# Side-chain edits in a minibinder against a bacterial cupin domain-containing protein

The target was a bacterial cupin domain-containing protein.

Target sequence: MEITRNGSQASQPGPADWFTGKTQIDPLFGPHEPARAAGARVTFEPGARTAWHTHPLGQTLIVTAGLGWVQIWGEPIEEIRTGDVVWFPPGVKHWHGAAPSEAMTHIAIQEALDGKVVEWLEHVTDEQYAK

Starting binder sequence: RSLAERKKERAAEEIIEMFAEQFVEAHRAARAQGRDPDEAVAQLGRSHALIMAFLGFTPEQVQEIHDRAYARYLRLLRQ

Computed backbone of the complex, before any changes:
Amino acid sequence: MEITRNGSQASQPGPADWFTGKTQIDPLFGPHEPARAAGARVTFEPGARTAWHTHPLGQTLIVTAGLGWVQIWGEPIEEIRTGDVVWFPPGVKHWHGAAPSEAMTHIAIQEALDGKVVEWLEHVTDEQYAK
Amino acid sequence: RSLAERKKERAAEEIIEMFAEQFVEAHRAARAQGRDPDEAVAQLGRSHALIMAFLGFTPEQVQEIHDRAYARYLRLLRQ
Repeated sequence: MEITRNGSQASQPGPADWFTGKTQIDPLFGPHEPARAAGARVTFEPGARTAWHTHPLGQTLIVTAGLGWVQIWGEPIEEIRTGDVVWFPPGVKHWHGAAPSEAMTHIAIQEALDGKVVEWLEHVTDEQYAK
Repeated sequence: RSLAERKKERAAEEIIEMFAEQFVEAHRAARAQGRDPDEAVAQLGRSHALIMAFLGFTPEQVQEIHDRAYARYLRLLRQ
């Protein structure tokens, strides 16, 4: 059994090349072989969001606080709230972040395939960040 | 080089600067508290590695970023 205490690991801001606005990433866990899942908690200030991106083995989000926006390329923005669970299938271009009106915190869980966990694409523009 | 690769390189440079400053802070805080600064920095480096892997850096890139941040941290301590 392994317990990582909340607050025991340093937080980092999300890099500006892959995030818009102010964000915070808290590492939660890495893979424990033969398991491959890794997890982090990400907090977005109002208006903050990821760039467009894909995950080769998909991505799960679990909303723990606030009001989030998510979007699959070519589809409408959807709202997500505390307790909601989001599944992005492998290879699906998407983004996630806070709504303009409220911060959001989620856990993200994802796996590497042949050493690749994510492909980062372009920033989500202000024009795209509109319902 | 692709746009994605150039963005990843820019992110890495930004991360190196930030990690080095955090190593200095952890070192000085540990000394002020009577703790081993080398262990404090090593523990922080392990947390850095988790985040870098999560953001899509390869094990080789994680090691390179760590080594460059650590070298910069040592230089900053001498200032």

All structures were computer models, and all effects on binding were predicted from them rather than measured.

## The second helix and the interface rim

The first variant changed Ala53 to Leu in the second helix of the starting binder, where alanine grazed the target's Val117. The predicted verdict was unchanged binding relative to the template, meaning the best design so far. Leucine also only brushed Val117, so its extra bulk apparently found little to cover.

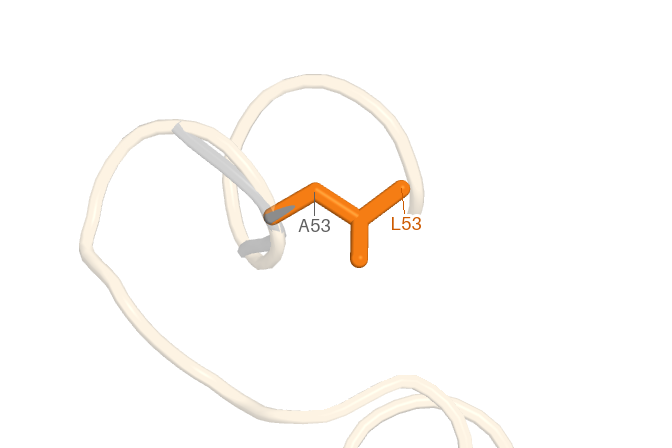
Ala53 to Leu, with the old side chain gray and the new one orange; target residues, blue in close-ups, are too distant to be drawn here. Throughout, dashed lines are the polar contacts of just the one model drawn; a bond that most other predictions lack is treated as absent in the text.

In the first helix, Ala4 to Phe replaced a residue in glancing contact with the target's Trp120. The edit left the computed interaction essentially alone. The ring lay against target Trp18 and Trp120, but this added aromatic contact brought no evident benefit.

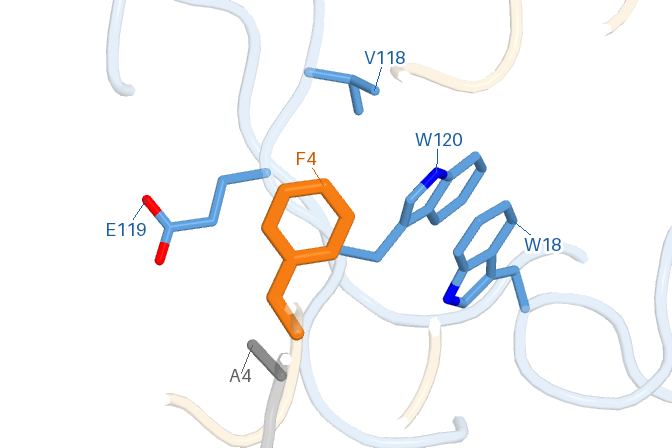
Ala4 to Phe, with target Trp18, Val118, Glu119 and Trp120.

Leu44 to Phe altered a second-helix residue that skimmed the target's Ala10. This variant matched the template in predicted binding. Phenylalanine settled against Ala10, binder Ser47 moved its hydrogen bond from target Gln9 to the Ala10 backbone, and binder Gln22 lost its bond to target Gln12. Gains and losses may have cancelled.

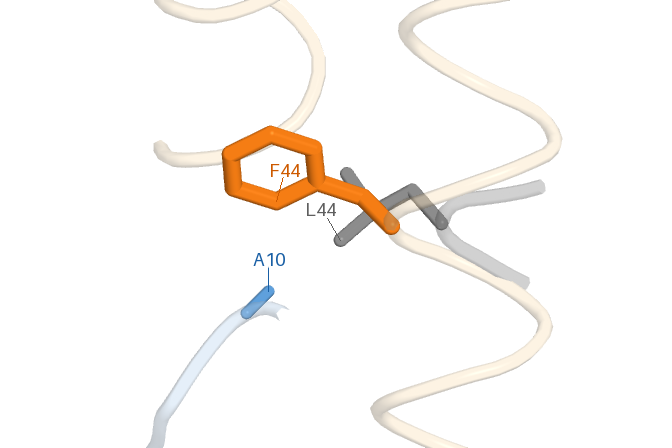
Leu44 to Phe, beside target Ala10.

Ile51 to Lys changed a second-helix side chain that rested on the target's Gln12, Ile25 and Pro27. The edit amounted to a downgrade in modelled binding and was not kept. Lysine formed a hydrogen bond to the backbone of target Pro13 but lost Pro27. That bond probably could not repay the cost of drawing a charged group out of water onto a largely nonpolar patch.

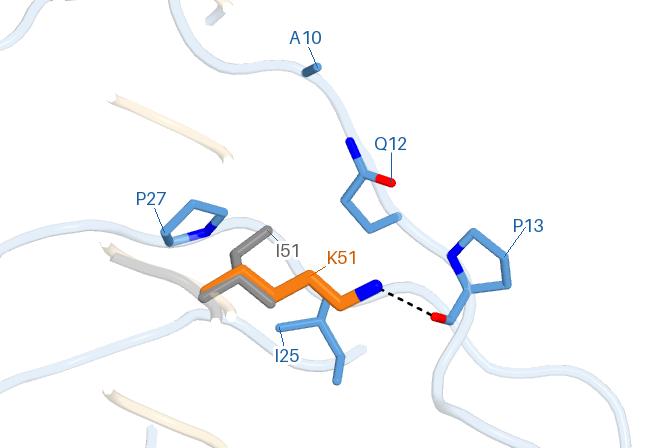
Ile51 to Lys, among target Ala10, Gln12, Pro13, Ile25 and Pro27.

## The target's Asp17 loop and Pro27 strand

Arg10 to His replaced a first-helix residue that lay against the target's Asp17 and formed a salt bridge with it. The verdict was improved predicted binding, and this variant became the template. Histidine stayed against Asp17 and formed a hydrogen bond with it, while binder Ala11 gained contact with the same aspartate. A compact polar partner may have suited this loop better than a long, flexible, charged one.

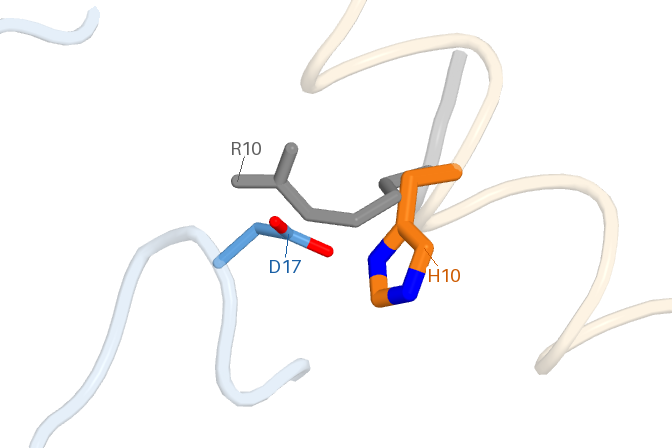
Arg10 to His, beside target Asp17.

The next variant combined Leu50 to Thr with Ile51 to Met in the second helix. Both original residues touched the target's Pro27, and isoleucine also met its Gln12 and Ile25. Together the edits left the computed interaction about as strong as before. Threonine reached target Pro27 and Phe29, while methionine kept Gln12 and Pro27 but lost Ile25. An uncharged residue at position 51 seemed easier to accommodate than lysine, although the paired edit obscured its separate effect.

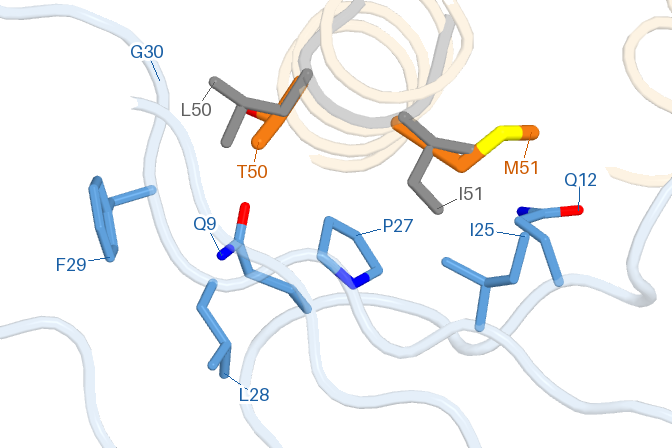
Leu50 to Thr and Ile51 to Met, with target residues including Gln12, Ile25, Pro27 and Phe29.

Ala11 to Val enlarged a first-helix residue that touched the target's Asp17 and Trp18 and made a backbone hydrogen bond to Asp17. The binder carrying it outperformed the template in predicted binding, so Val11 was carried forward with His10. The backbone bond was no longer seen, but valine contacted target Pro15 as well as Asp17 and Trp18. Its short branches probably filled space that alanine had left empty.

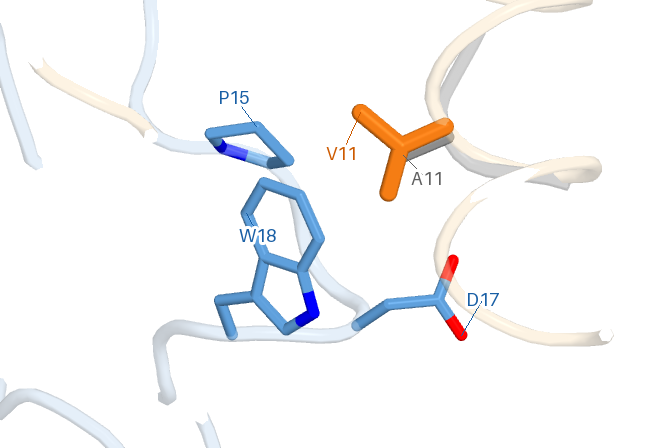
Ala11 to Val, with target Pro15, Asp17 and Trp18.

Met52 to Ser shortened a second-helix residue with no lasting contact with the target. It was a neutral edit for modelled binding, and the template kept methionine. Serine did not engage the target either, which likely explained the tolerance, despite some shifted contacts elsewhere.

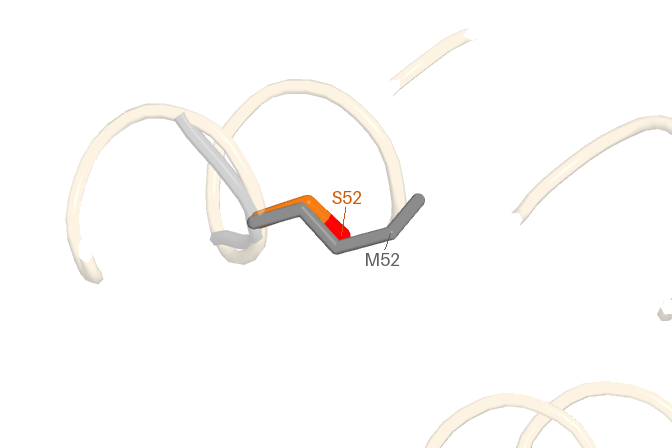
Met52 to Ser, with no target residue near enough to be drawn.

## Around the target's Trp18 and Trp120

Lys7 to Phe and Leu55 to Tyr were made together. Lysine, in the first helix, leaned on the target's Asp17. Leucine, in the second, nestled among target Pro15, Trp18, Phe19 and Ile25, with a backbone hydrogen bond to Trp120. The predicted verdict was greatly reduced binding. Phe7 scarcely reached Asp17, Tyr55 lost target Phe19, and binder Lys8 lost target Trp18. A larger ring with a polar tip may have fitted leucine's site poorly, but neither edit was tested alone.

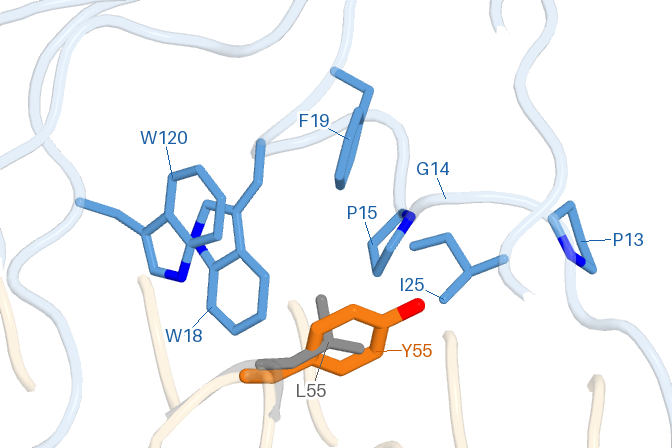
Leu55 to Tyr, with target residues including Pro15, Trp18, Phe19, Ile25 and Trp120.

Val11 to Phe placed a ring where valine met the target's Pro15, Asp17 and Trp18. The edit sharply weakened the computed interaction. Phenylalanine touched the same residues, but Asp17 lost its contact with binder Lys7, its hydrogen bond with binder His10 and its proximity to binder Glu14. The ring probably overfilled a space that suited valine, pushing helix and loop apart.

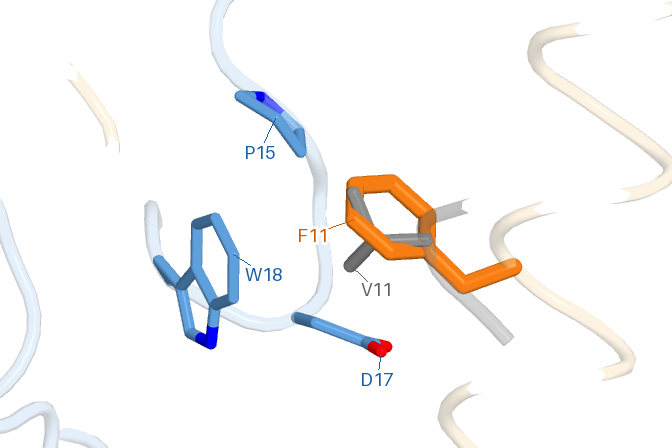
Val11 to Phe, with target Pro15, Asp17 and Trp18.

Lys7 to Arg preserved the positive charge of a residue lying against the target's Asp17. This variant ran level with the template in predicted binding and was not adopted. Arginine kept that contact and added a hydrogen bond to the backbone of target Leu121. Such a bond may yield little when it competes with water and restrains a flexible side chain.

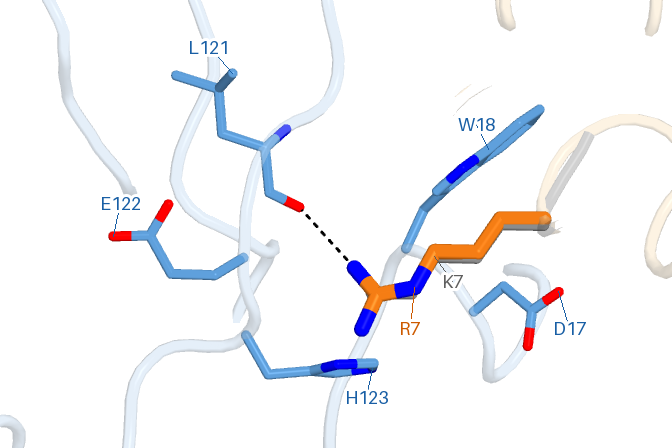
Lys7 to Arg, with target residues including Asp17, Trp18 and Leu121.

Ala53 to Arg returned to the position that grazed the target's Val117. This too counted as neutral for modelled binding. Arginine made only fleeting contact with target Ala112, Gly115 and Val117. With alanine, leucine and arginine all faring alike, the side chain here appeared to contribute little.

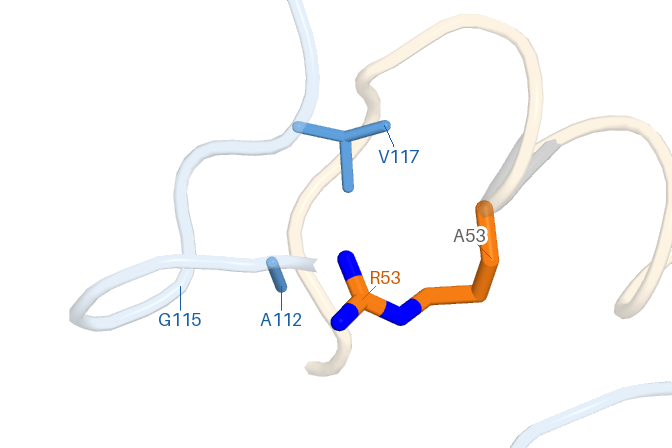
Ala53 to Arg, with target Ala112, Gly115 and Val117.

Gly56 to Pro altered the binder loop after the second helix, where glycine lightly touched the target's Val117 and Val118. The verdict was a large fall in predicted binding. Proline pressed against target Trp18, Val118 and Trp120, but binder Phe54 lost its contact with target Ala108 and its backbone hydrogen bond to target Gln110. Binder Phe19 also parted from target Gln12. Glycine allows backbone angles that proline cannot adopt, so the edit probably distorted the turn and displaced its neighbours.

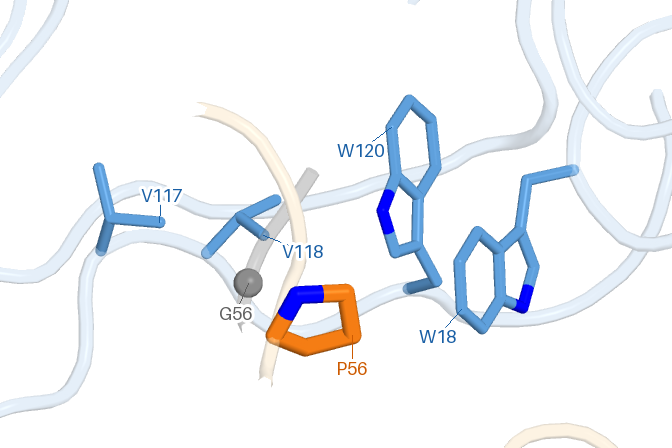
Gly56 to Pro, with target Trp18, Val117, Val118 and Trp120.

## The first helix near the target's Gln12

Gln22 to Thr shortened a side chain that formed a hydrogen bond with the target's Gln12. The edit weakened the computed interaction. Threonine made no persistent contact with the target, presumably because it was too short to span the gap, and a new contact between binder Met18 and Gln12 did not appear to compensate.

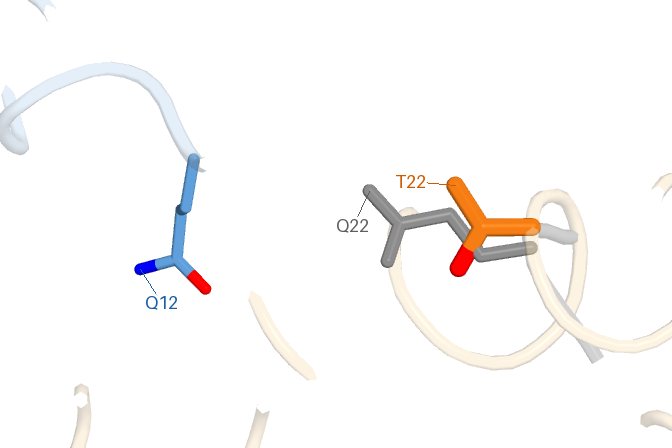
Gln22 to Thr, beside target Gln12.

Nearby, Ala20 to Gly removed a methyl group from a residue that had no regular partner on the target. The resulting binder equalled the template in predicted binding, and alanine stayed. Glycine also remained clear of the target, and its tendency to loosen helices had no apparent effect on the outcome.

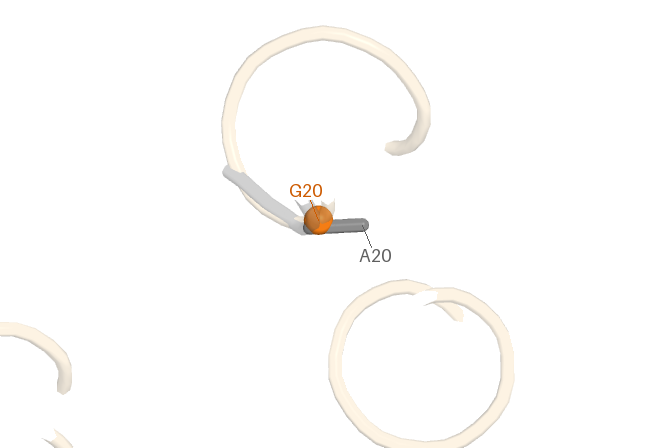
Ala20 to Gly, with no target residue near enough to be drawn.

## The target's Ala40 strand and Pro15 loop

Val11 to Ile was paired with Phe54 to Tyr. Valine touched the target's Pro15, Asp17 and Trp18, while phenylalanine, in the second helix, lay on target Ala40, Ala108 and Gln110, with a backbone hydrogen bond to Gln110. The pair proved a severe downgrade in modelled binding. Both positions kept their partners, and tyrosine added target Ile25 and Val42, but binder Lys7 lost contact with Asp17 and binder His10 lost its hydrogen bond there. These losses echoed Val11 to Phe and suggested crowding, although burying tyrosine's hydroxyl could also have been responsible.

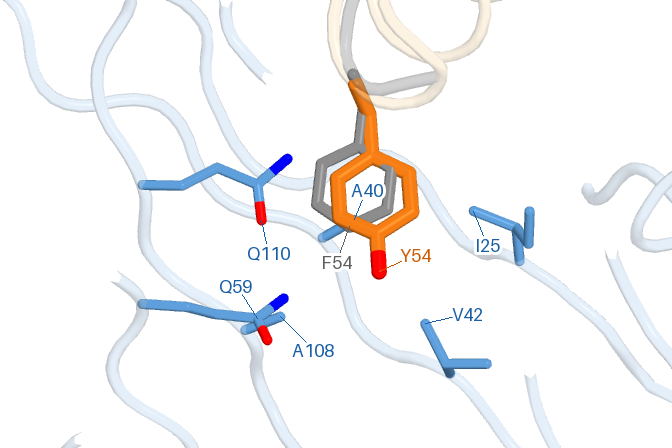
Phe54 to Tyr, with target Ile25, Ala40, Val42, Gln59, Ala108 and Gln110.

Another variant joined Phe54 to Ile with Phe57 to Arg, replacing the ring on the target's Ala40, Ala108 and Gln110 and a binder loop residue resting on target Trp18. The predicted verdict was much poorer binding. Isoleucine met target Ala38, Gly39 and Ala40 but lost Ala108 and Gln110, including the backbone bond. Arginine still touched Trp18, while binder Lys7, Lys8 and His10 lost interactions with that target loop. Removing either flat, nonpolar ring might have unseated the binder, and their effects could not be separated.

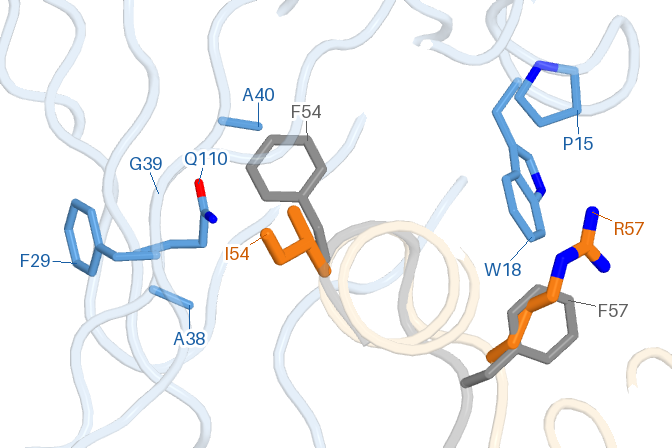
Phe54 to Ile and Phe57 to Arg, with target residues including Trp18, Ala38, Gly39, Ala40 and Gln110.

Ile15 to Phe, in the first helix, was combined with Met52 to Ser. Neither original residue held a consistent contact with the target in the template. The binder carrying both surpassed the template in predicted binding and replaced it. Phenylalanine lay against the target's Pro15, while serine stayed out of the interface. Because Met52 to Ser alone had been neutral in the same template, the gain most likely came from Phe15, in keeping with the favourable stacking of aromatic rings on proline.

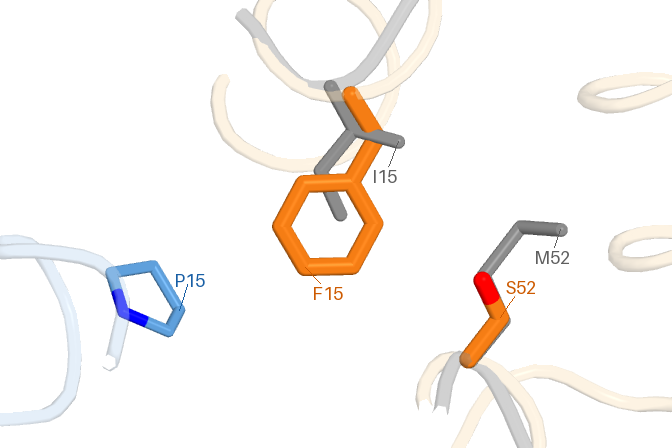
Ile15 to Phe and Met52 to Ser, with target Pro15.

## The whole interface

The best design overall carried Arg10 to His, Ala11 to Val, Ile15 to Phe and Met52 to Ser. It was predicted to bind far better than the starting binder, and its interface was modelled with confidence.

Final binder sequence: RSLAERKKEHVAEEFIEMFAEQFVEAHRAARAQGRDPDEAVAQLGRSHALISAFLGFTPEQVQEIHDRAYARYLRLLRQ

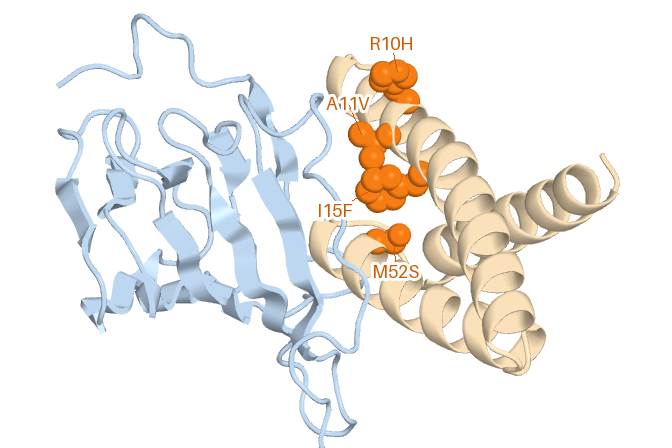
The final complex, with the target pale blue, the binder pale orange and the side chains that differ from the start as orange spheres.

Along the binder's first helix, the predictions favoured a close fit to the target loop bearing Pro15, Asp17 and Trp18. That meant a compact hydrogen-bonding histidine at position 10, a small branched valine at 11 and probably an aromatic ring at 15. Position 22 was best served by a polar side chain long enough to reach target Gln12.

In the second helix and following loop, they favoured an uncharged, nonpolar residue at position 51 and glycine at 56. They also supported keeping the binder's hydrophobic Phe54, Leu55 and Phe57, although these were changed only in paired edits. Positions 4, 20, 44, 52 and 53 tolerated the replacements tried, as did position 7 with arginine.

The choices to avoid, on these predictions, were a bulky ring at binder position 11, a short side chain at 22, lysine at 51 and proline at 56. Added contacts tended not to help when they came at the cost of existing hydrogen bonds to the target's Asp17 or Gln110.